The starting design was a 63-residue minibinder directed at a VanZ-like domain-containing protein from Verrucomicrobiota. All structures were modeled, and every effect on binding is a prediction drawn from them rather than a measurement.

Target: MGKISVMRVKWKIALGLYCVAVLYLSSLPAKELPDQTAMVPDKVLHMIEYALMGILAWGAFGIGGGRFPWGLLVFCVCFGIGDECLQDWLDQARDPDVWDAAADAAGAFIGLLLSMVFWKR

Starting design: SDIKLIPKIFKILPKAIELFKKLKEYGKKNGLSADTVHTIAQIYLAIQTIKAVEEVEKEDENQ

Co-folded model of the target and the binder:
């Protein structure tokens, strides 16, 4: 019981430090750049980013038993909204975009689902 | 072993900042948005963080 909980502390630390570091990176100035990238779909990148976050969240808090971790999905989605609000608040050439939040949610769902299937906890 | 993880993660952040700065310069020349540059740097950070935890877990299993 206690040893299993201690093993997950590393993933909890990693998730926490990752979240703080993401917000720090989001605060770095980039407003001289264009609003849109012509060559790369932003939504795919958001999906990749939040799939990886879902993997970290599953590592930290995932519980086996075949139930999808809806609480972790909500956490990832709320974090994504918070990060978008931070960038908007800091005037980082970012318009609020519900489709970024949708991409974050889709990515986190995929990352959590894959983790649940392939990474037994 | 948690002691080993924290320094590894603190070493990752400066590398992610360095990548961000390089991507920002690249984006000025090639039309990458702020969102794209931030997101790519954050993907790098996520990948390296997952790798760092996996390394520490593997080291602990071998002790």
């Amino acid at each position: 019981m206690g040893k299993i909980s201690v093993m997950r502390v590393k993933w909890k630390i990693a998730l926490g430090l990752y979240c703080v570091a993401v917000l720090y990176l989001s605060s770095l100035p980039a407003k001289e750049l264009p609003d849109q990238t012509a060559m790369v779909p932003d939504k795919v990148l958001h999906m990749i980013e939040y799939a990886l976050m879902g993997i970290l969240a599953w590592g930290a808090f995932g519980i086996g038993g075949g139930r999808f971790p809806w609480g972790l999905l909500v956490f990832c989605v709320c974090f994504g909204i918070g990060d978008e609000c931070l960038q908007d608040w800091l005037d980082q050439a970012r318009d609020p975009d519900v489709w970024d939040a949708a991409a974050d949610a889709a990515g986190a769902f995929i990352g959590l689902l894959l983790s649940m299937v392939f990474w037994k906890r | 072993s948690d002691i080993k993880l924290i320094p590894k993660i603190f070493k990752i952040l400066p590398k992610a900042i360095e990548l961000f700065k390089k991507l920002k310069e690249y984006g000025k020349k090639n039309g990458l948005s702020a969102d794209t540059v931030h997101t790519i740097a954050q993907i790098y950070l996520a990948i390296q963080t997952i790798k760092a935890v996996e390394e520490v877990e593997k080291e602990d299993e071998n002790q």

The binder formed two helices joined by a loop. The first laid L5, I9, L13, I17 and F20 along a largely hydrophobic target stretch from K10 to A30. The second set I43, L45, A46 and I50 against target residues including Y18, I48 and L52. Salt bridges joined binder D2 and D60 to target K10, and binder K24 and K28 to target E32. Each candidate was compared with the parent sequence, the best design up to that point.

## Candidate 1: H38Y

Bearing H38Y in the second helix, the binder was predicted to bind about as strongly as before. The histidine had hydrogen-bonded to the backbone of target L25 and L28. The larger tyrosine kept the L28 bond and reached target A30, Q87 and Q92, but gave up the L25 bond, while binder Q42 lost its bond to target V22. Gains and losses may have balanced, and H38 was retained.

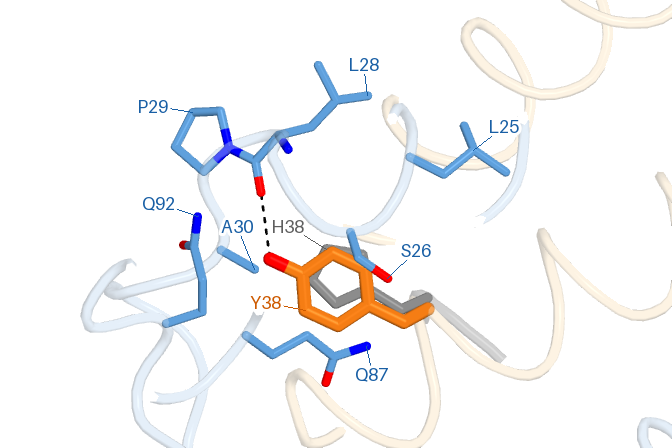
H38Y is shown with the old side chain in gray, the new one in orange, and target residues including L25, L28 and Q92 in blue. Each close-up shows one of several predicted models, with close polar atoms joined by dashes; the description keeps to bonds found in a majority of the models.

## Candidate 2: E54A and E57Q

The E54A/E57Q variant was predicted to bind about as well as the parent sequence. Both glutamates, late in the second helix, had rested against target W11. Alanine lost that contact, whereas glutamine preserved the hydrogen bond to W11 and met target M7. Neither negative charge appeared essential, but the changes were not adopted.

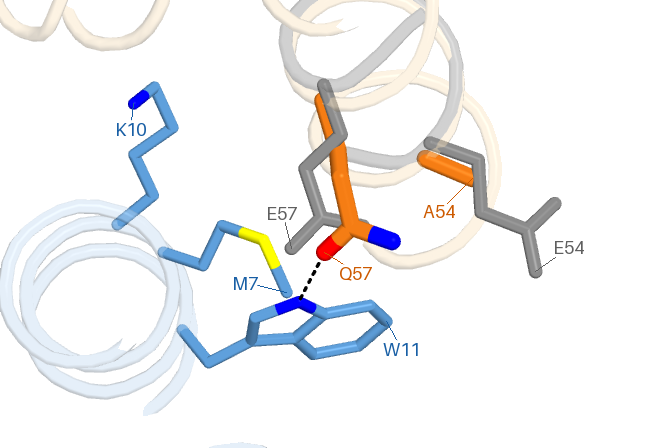
E54A and E57Q are shown with target M7, K10 and W11.

## Candidate 3: I6Q and I43R

For I6Q with I43R, the computed result was a large loss of binding. I6, in the first helix, had only grazed target I13, and glutamine made no lasting contact. I43, in the second, had nestled against target L45, I48 and E49; arginine touched I48 and L52 and formed no salt bridge with E49. Placing a charge among aliphatic side chains was a plausible cause, although I6Q may have contributed. Both were rejected.

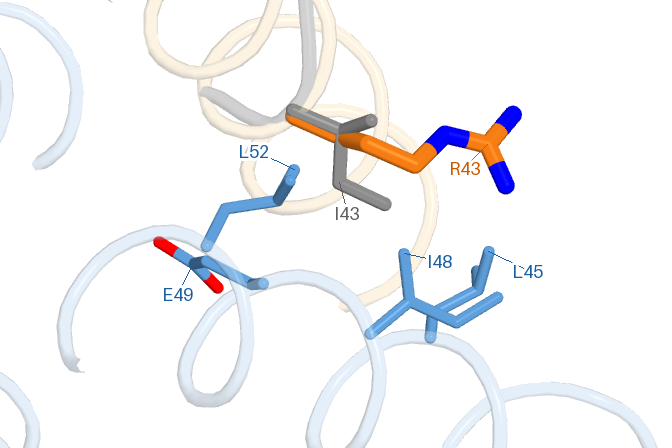
I43R is shown with target L45, I48, E49 and L52.

## Candidate 4: I6F and K28I

Predicted binding after I6F and K28I was essentially the same. Phenylalanine extended the first helix's hydrophobic face onto target I13 and L17. At that helix's far end, isoleucine still touched target E32 but could not replace the lysine's salt bridge. The effects may have canceled or both been small, and the parent sequence stood.

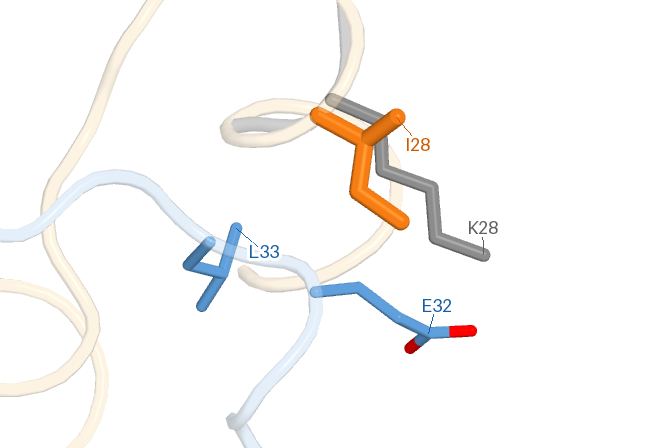
K28I is shown with target E32 and L33.

## Candidate 5: F20Y and V37S

With F20Y and V37S, modeled binding weakened. In the first helix, tyrosine stayed on target L28 and traded contact with A30 for a hydrogen bond to the P29 backbone. In the second, the small, polar serine lost the valine's hold on target L33. Binder L13 and A16 also left target L25. The new bond apparently did not repay the lost hydrophobic contact, and the pair was discarded.

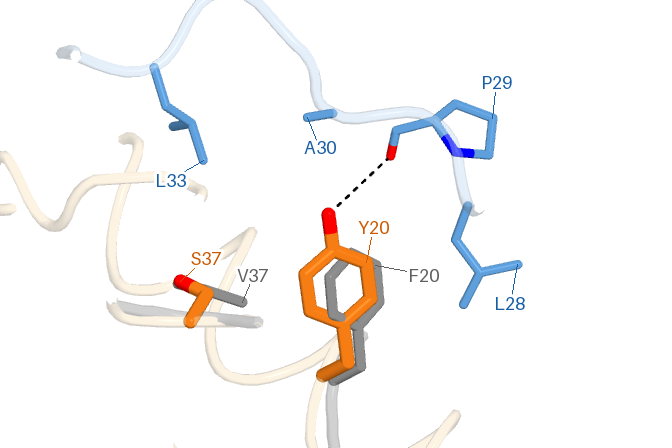
F20Y and V37S are shown with target L28, P29, A30 and L33.

## Candidate 6: D2L and K24E

In predicted binding, D2L and K24E made the binder inferior to the parent sequence. Near the N terminus, leucine lay against target V9, K10 and I13 but forfeited the salt bridge to K10. Glutamate at position 24 touched target L33, losing the lysine's salt bridge to E32 and hydrogen bond to the P29 backbone. Removing charge pairing at both ends of the first helix probably explained the decline. Neither change was kept.

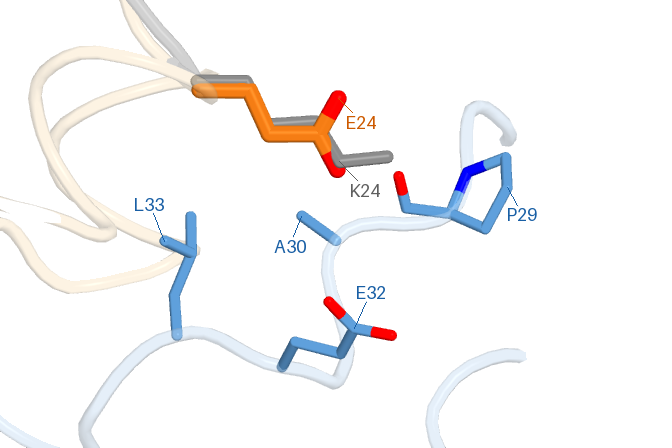
K24E is shown with target P29, A30, E32 and L33.

## Candidate 7: F20V and G31S

Carrying F20V and G31S, the binder had about the same predicted affinity. Valine held target L28 but no longer reached A30. Serine in the loop, like glycine, only brushed target P34, Q36 and T37. The salt bridge from binder K28 to target E32 also disappeared, suggesting that neither it nor an aromatic ring at position 20 was indispensable. The parent sequence remained in place.

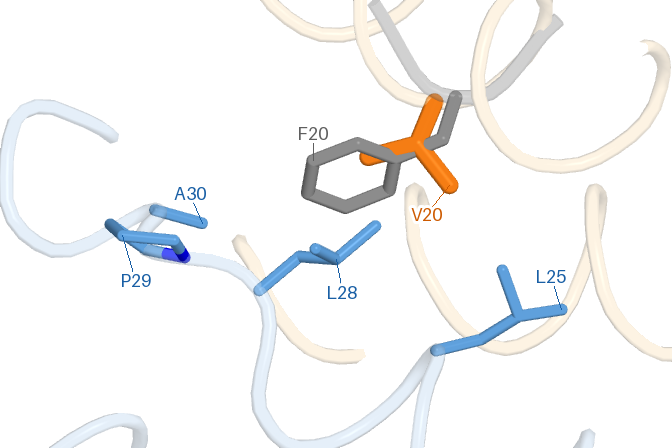
F20V is shown with target L25, L28, P29 and A30.

## Candidate 8: F20L and Q42F

The F20L/Q42F variant was expected to bind comparably to the parent sequence. Leucine kept target L28 and exchanged A30 for L25. Midway along the second helix, Q42 had hydrogen-bonded to target S26 and the V22 backbone; phenylalanine instead covered V22, L25, S26 and E49. Nonpolar contact may have substituted for those bonds, but the pair was not carried forward.

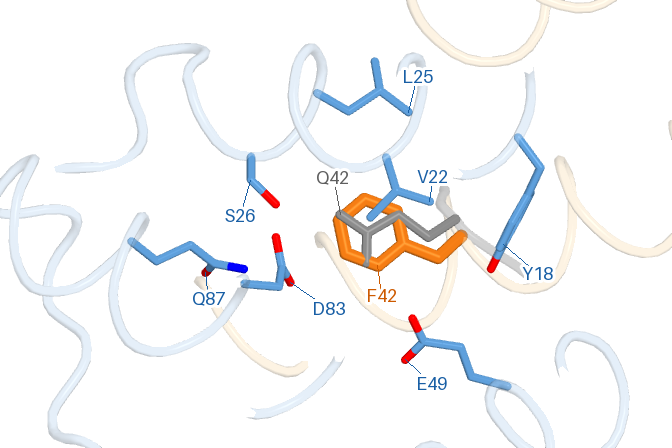
Q42F is shown with target residues including V22, L25, S26 and E49.

## Candidate 9: L32Q and A34W

When L32Q and A34W were assessed together, the prediction was a loss of binding. Loop position 32 stayed marginal to the interface. Tryptophan, opening the second helix, kept the alanine's contact with target A30, reached Q87 and R94, and made a backbone hydrogen bond with P34. However, binder S33 and T36 lost their hydrogen bonds to target T37. The bulky ring may have displaced this turn, though its effect was not isolated. Both changes were dropped.

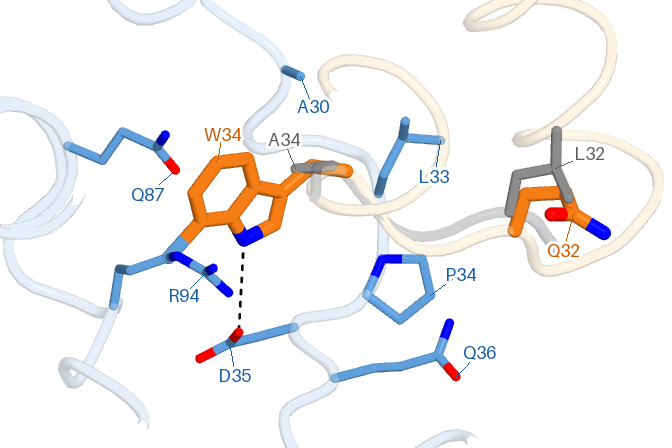
L32Q and A34W are shown with target residues including A30, P34, Q87 and R94.

## Candidate 10: I50V and D60P

Computed binding after I50V and D60P was weaker. I50, in the second helix, had spanned target L52, I55 and L56, whereas the shorter valine reached only L56. Proline removed the salt bridge from position 60 to target K10 and may have frayed the helix end. Either change could have been responsible, and neither was retained.

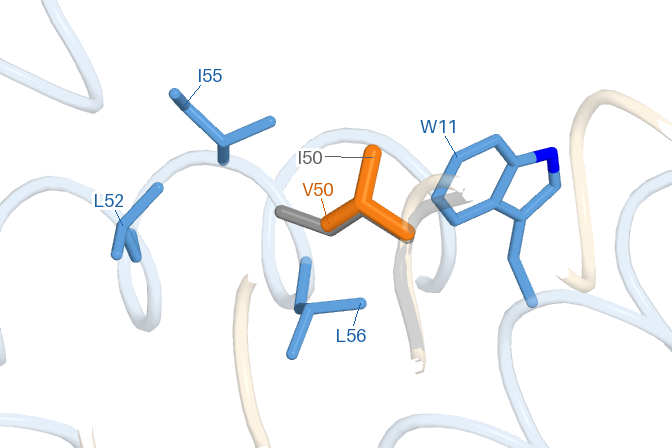
I50V is shown with target W11, L52, I55 and L56.

## Candidate 11: P7A

With P7A, predicted binding improved. Neither residue at this first-helix position made sustained contact with the target, but neighboring I6 now met target L17. Proline lacks the amide hydrogen used in helical hydrogen bonding, so alanine may have regularized the helix and seated it better. This candidate became the parent sequence.

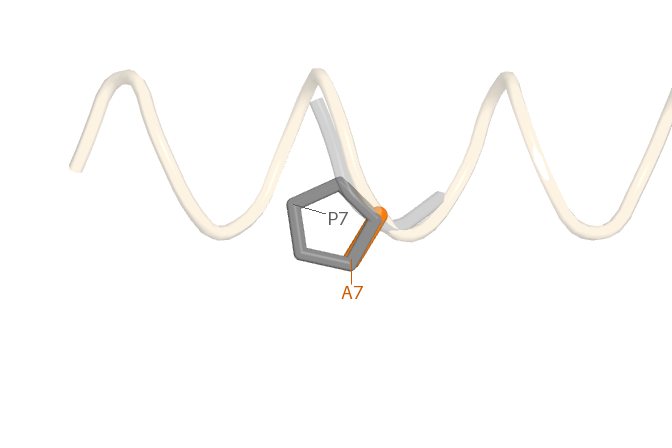
P7A is shown, with no target residue near enough to be drawn.

## Candidate 12: L5D

L5D left the binder below the new parent sequence in predicted affinity. Leucine, early in the first helix, had lain against target K10 and I13. Aspartate formed a salt bridge with K10 but lost that nonpolar contact, and binder D2 and I6 withdrew from target I13 and L17, respectively. Another charge pair apparently could not replace the hydrophobic side chain, so L5 stayed.

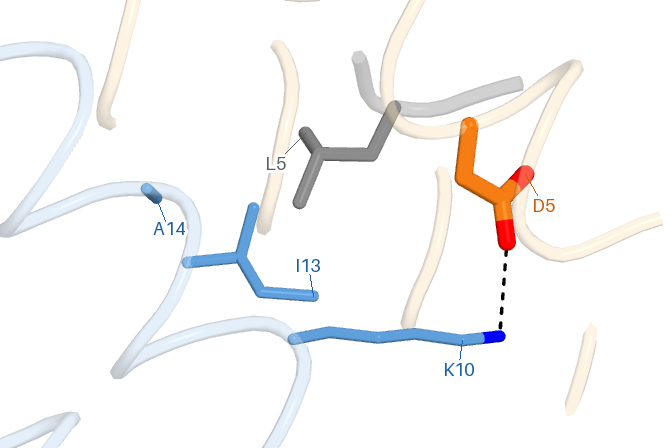
L5D is shown with target K10, I13 and A14.

## Candidate 13: D2E and V53T

Bearing D2E and V53T, the binder was predicted to bind more strongly. The longer glutamate preserved the salt bridge to target K10 and contact with I13, and also lay along the lysine. In the second helix, threonine, similar in shape to valine, kept target K10 and W11 and added A14. Binder D60 also closed against K10. A snugger fit around that lysine may have helped, though neither change could be credited alone. Both joined P7A in the parent sequence.

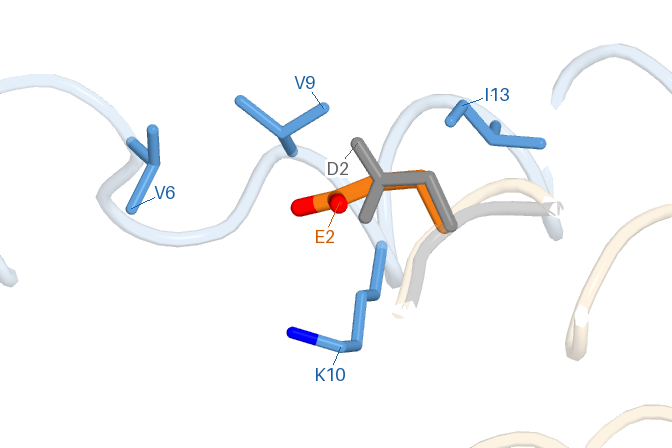
D2E is shown with target V6, V9, K10 and I13.

## Candidate 14: G27F and T49I

The G27F/T49I variant was predicted to bind far worse. Phenylalanine, late in the first helix, was as peripheral to target L33 as glycine had been. Isoleucine, in the second, added target Y18 to the threonine's contact with A14. Meanwhile, binder I9 lost target A14, and binder L13 and A16 lost target L25. Added bulk at either site may have shifted the first helix, and the pair was rejected.

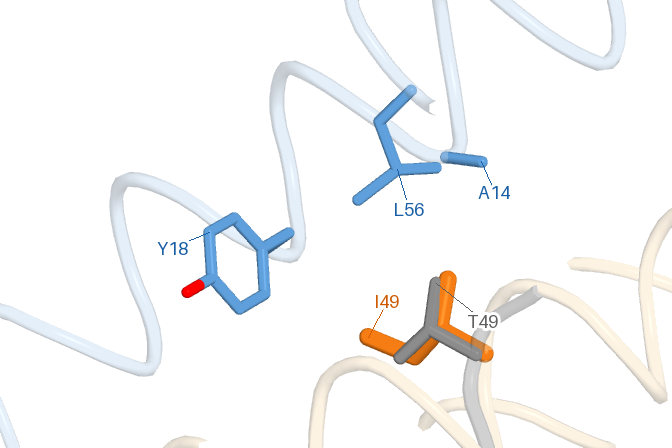
T49I is shown with target A14, Y18 and L56.

## Candidate 15: E54M

For E54M, the computed result was parity with the parent sequence. Methionine leaned on target W11 as glutamate had, with no other contact altered. Together with the earlier alanine variant, this suggested a permissive position. E54 was retained.

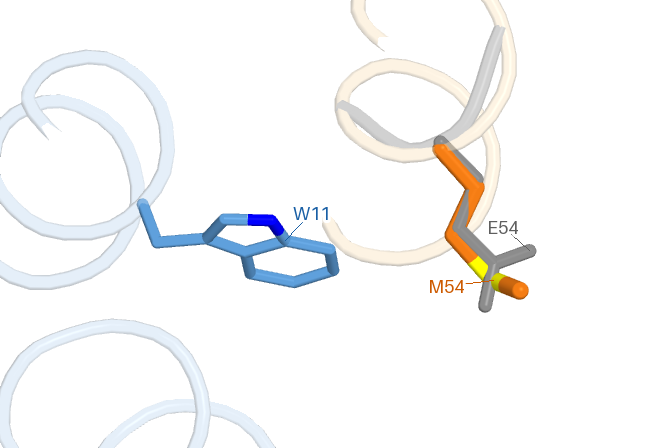
E54M is shown with target W11.

## Candidate 16: F10G and Q42H

Modeled binding after F10G and Q42H was about the same. Glycine removed the first-helix phenylalanine's contact with target L17. Histidine kept the glutamine's contacts with target V22 and L25 and its hydrogen bond to S26, while exchanging the V22 backbone bond for one to E49. The contacts did not establish whether one change offset the other, and neither was adopted.

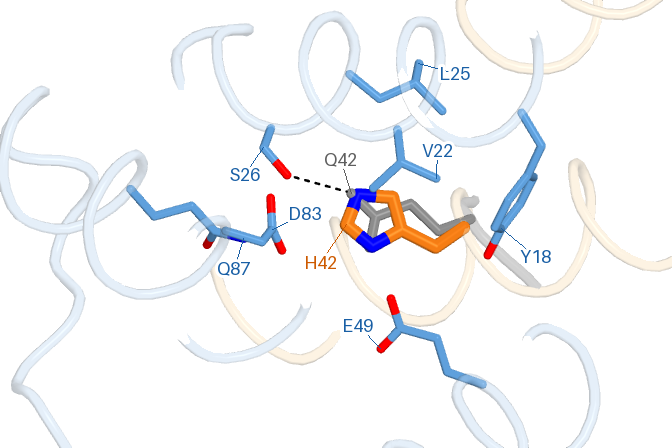
Q42H is shown with target residues including V22, L25, S26 and E49.

## Final design

The best design was candidate 13, carrying D2E, P7A and V53T. It was predicted to bind far better than the starting design, with a confidently modeled interface.

Final sequence: SEIKLIAKIFKILPKAIELFKKLKEYGKKNGLSADTVHTIAQIYLAIQTIKATEEVEKEDENQ

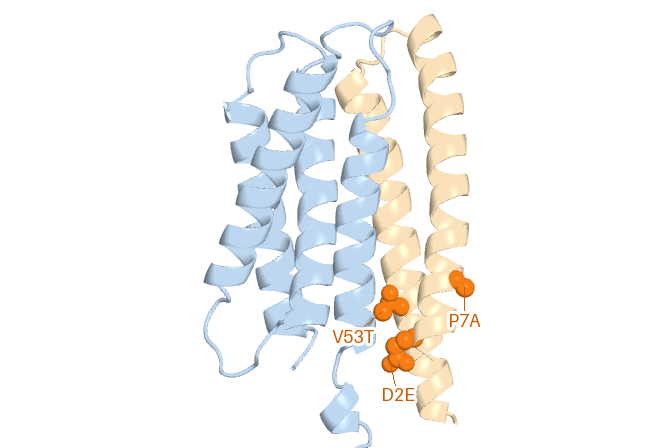
The final complex is shown with the target in pale blue, the binder in pale orange, and the side chains at D2E, P7A and V53T as orange spheres.

The predictions favored a continuous hydrophobic face on both binder helices. L5, I9, L13, A16 and I17 covered the target from K10 to L28, while I43, L45, A46 and I50 met target Y18, L25, I48 and L52 through L56. Helix-forming alanine was preferred to proline at binder position 7, and glutamate at 2 with threonine at 53 was favored as a pair.

The better models also retained acidic binder residues 2 and 60 beside target K10, binder K24 opposite target E32, and hydrogen bonds from binder S33 and T36 to target T37. Binder positions 20, 38, 42 and 54 accepted alternatives without evident gain. The clearest thing to avoid was aspartate in place of binder L5. Paired changes also argued, less directly, against charge at binder position 43, a polar residue at 37, a shorter side chain at 50, and added bulk at 27, 34 or 49.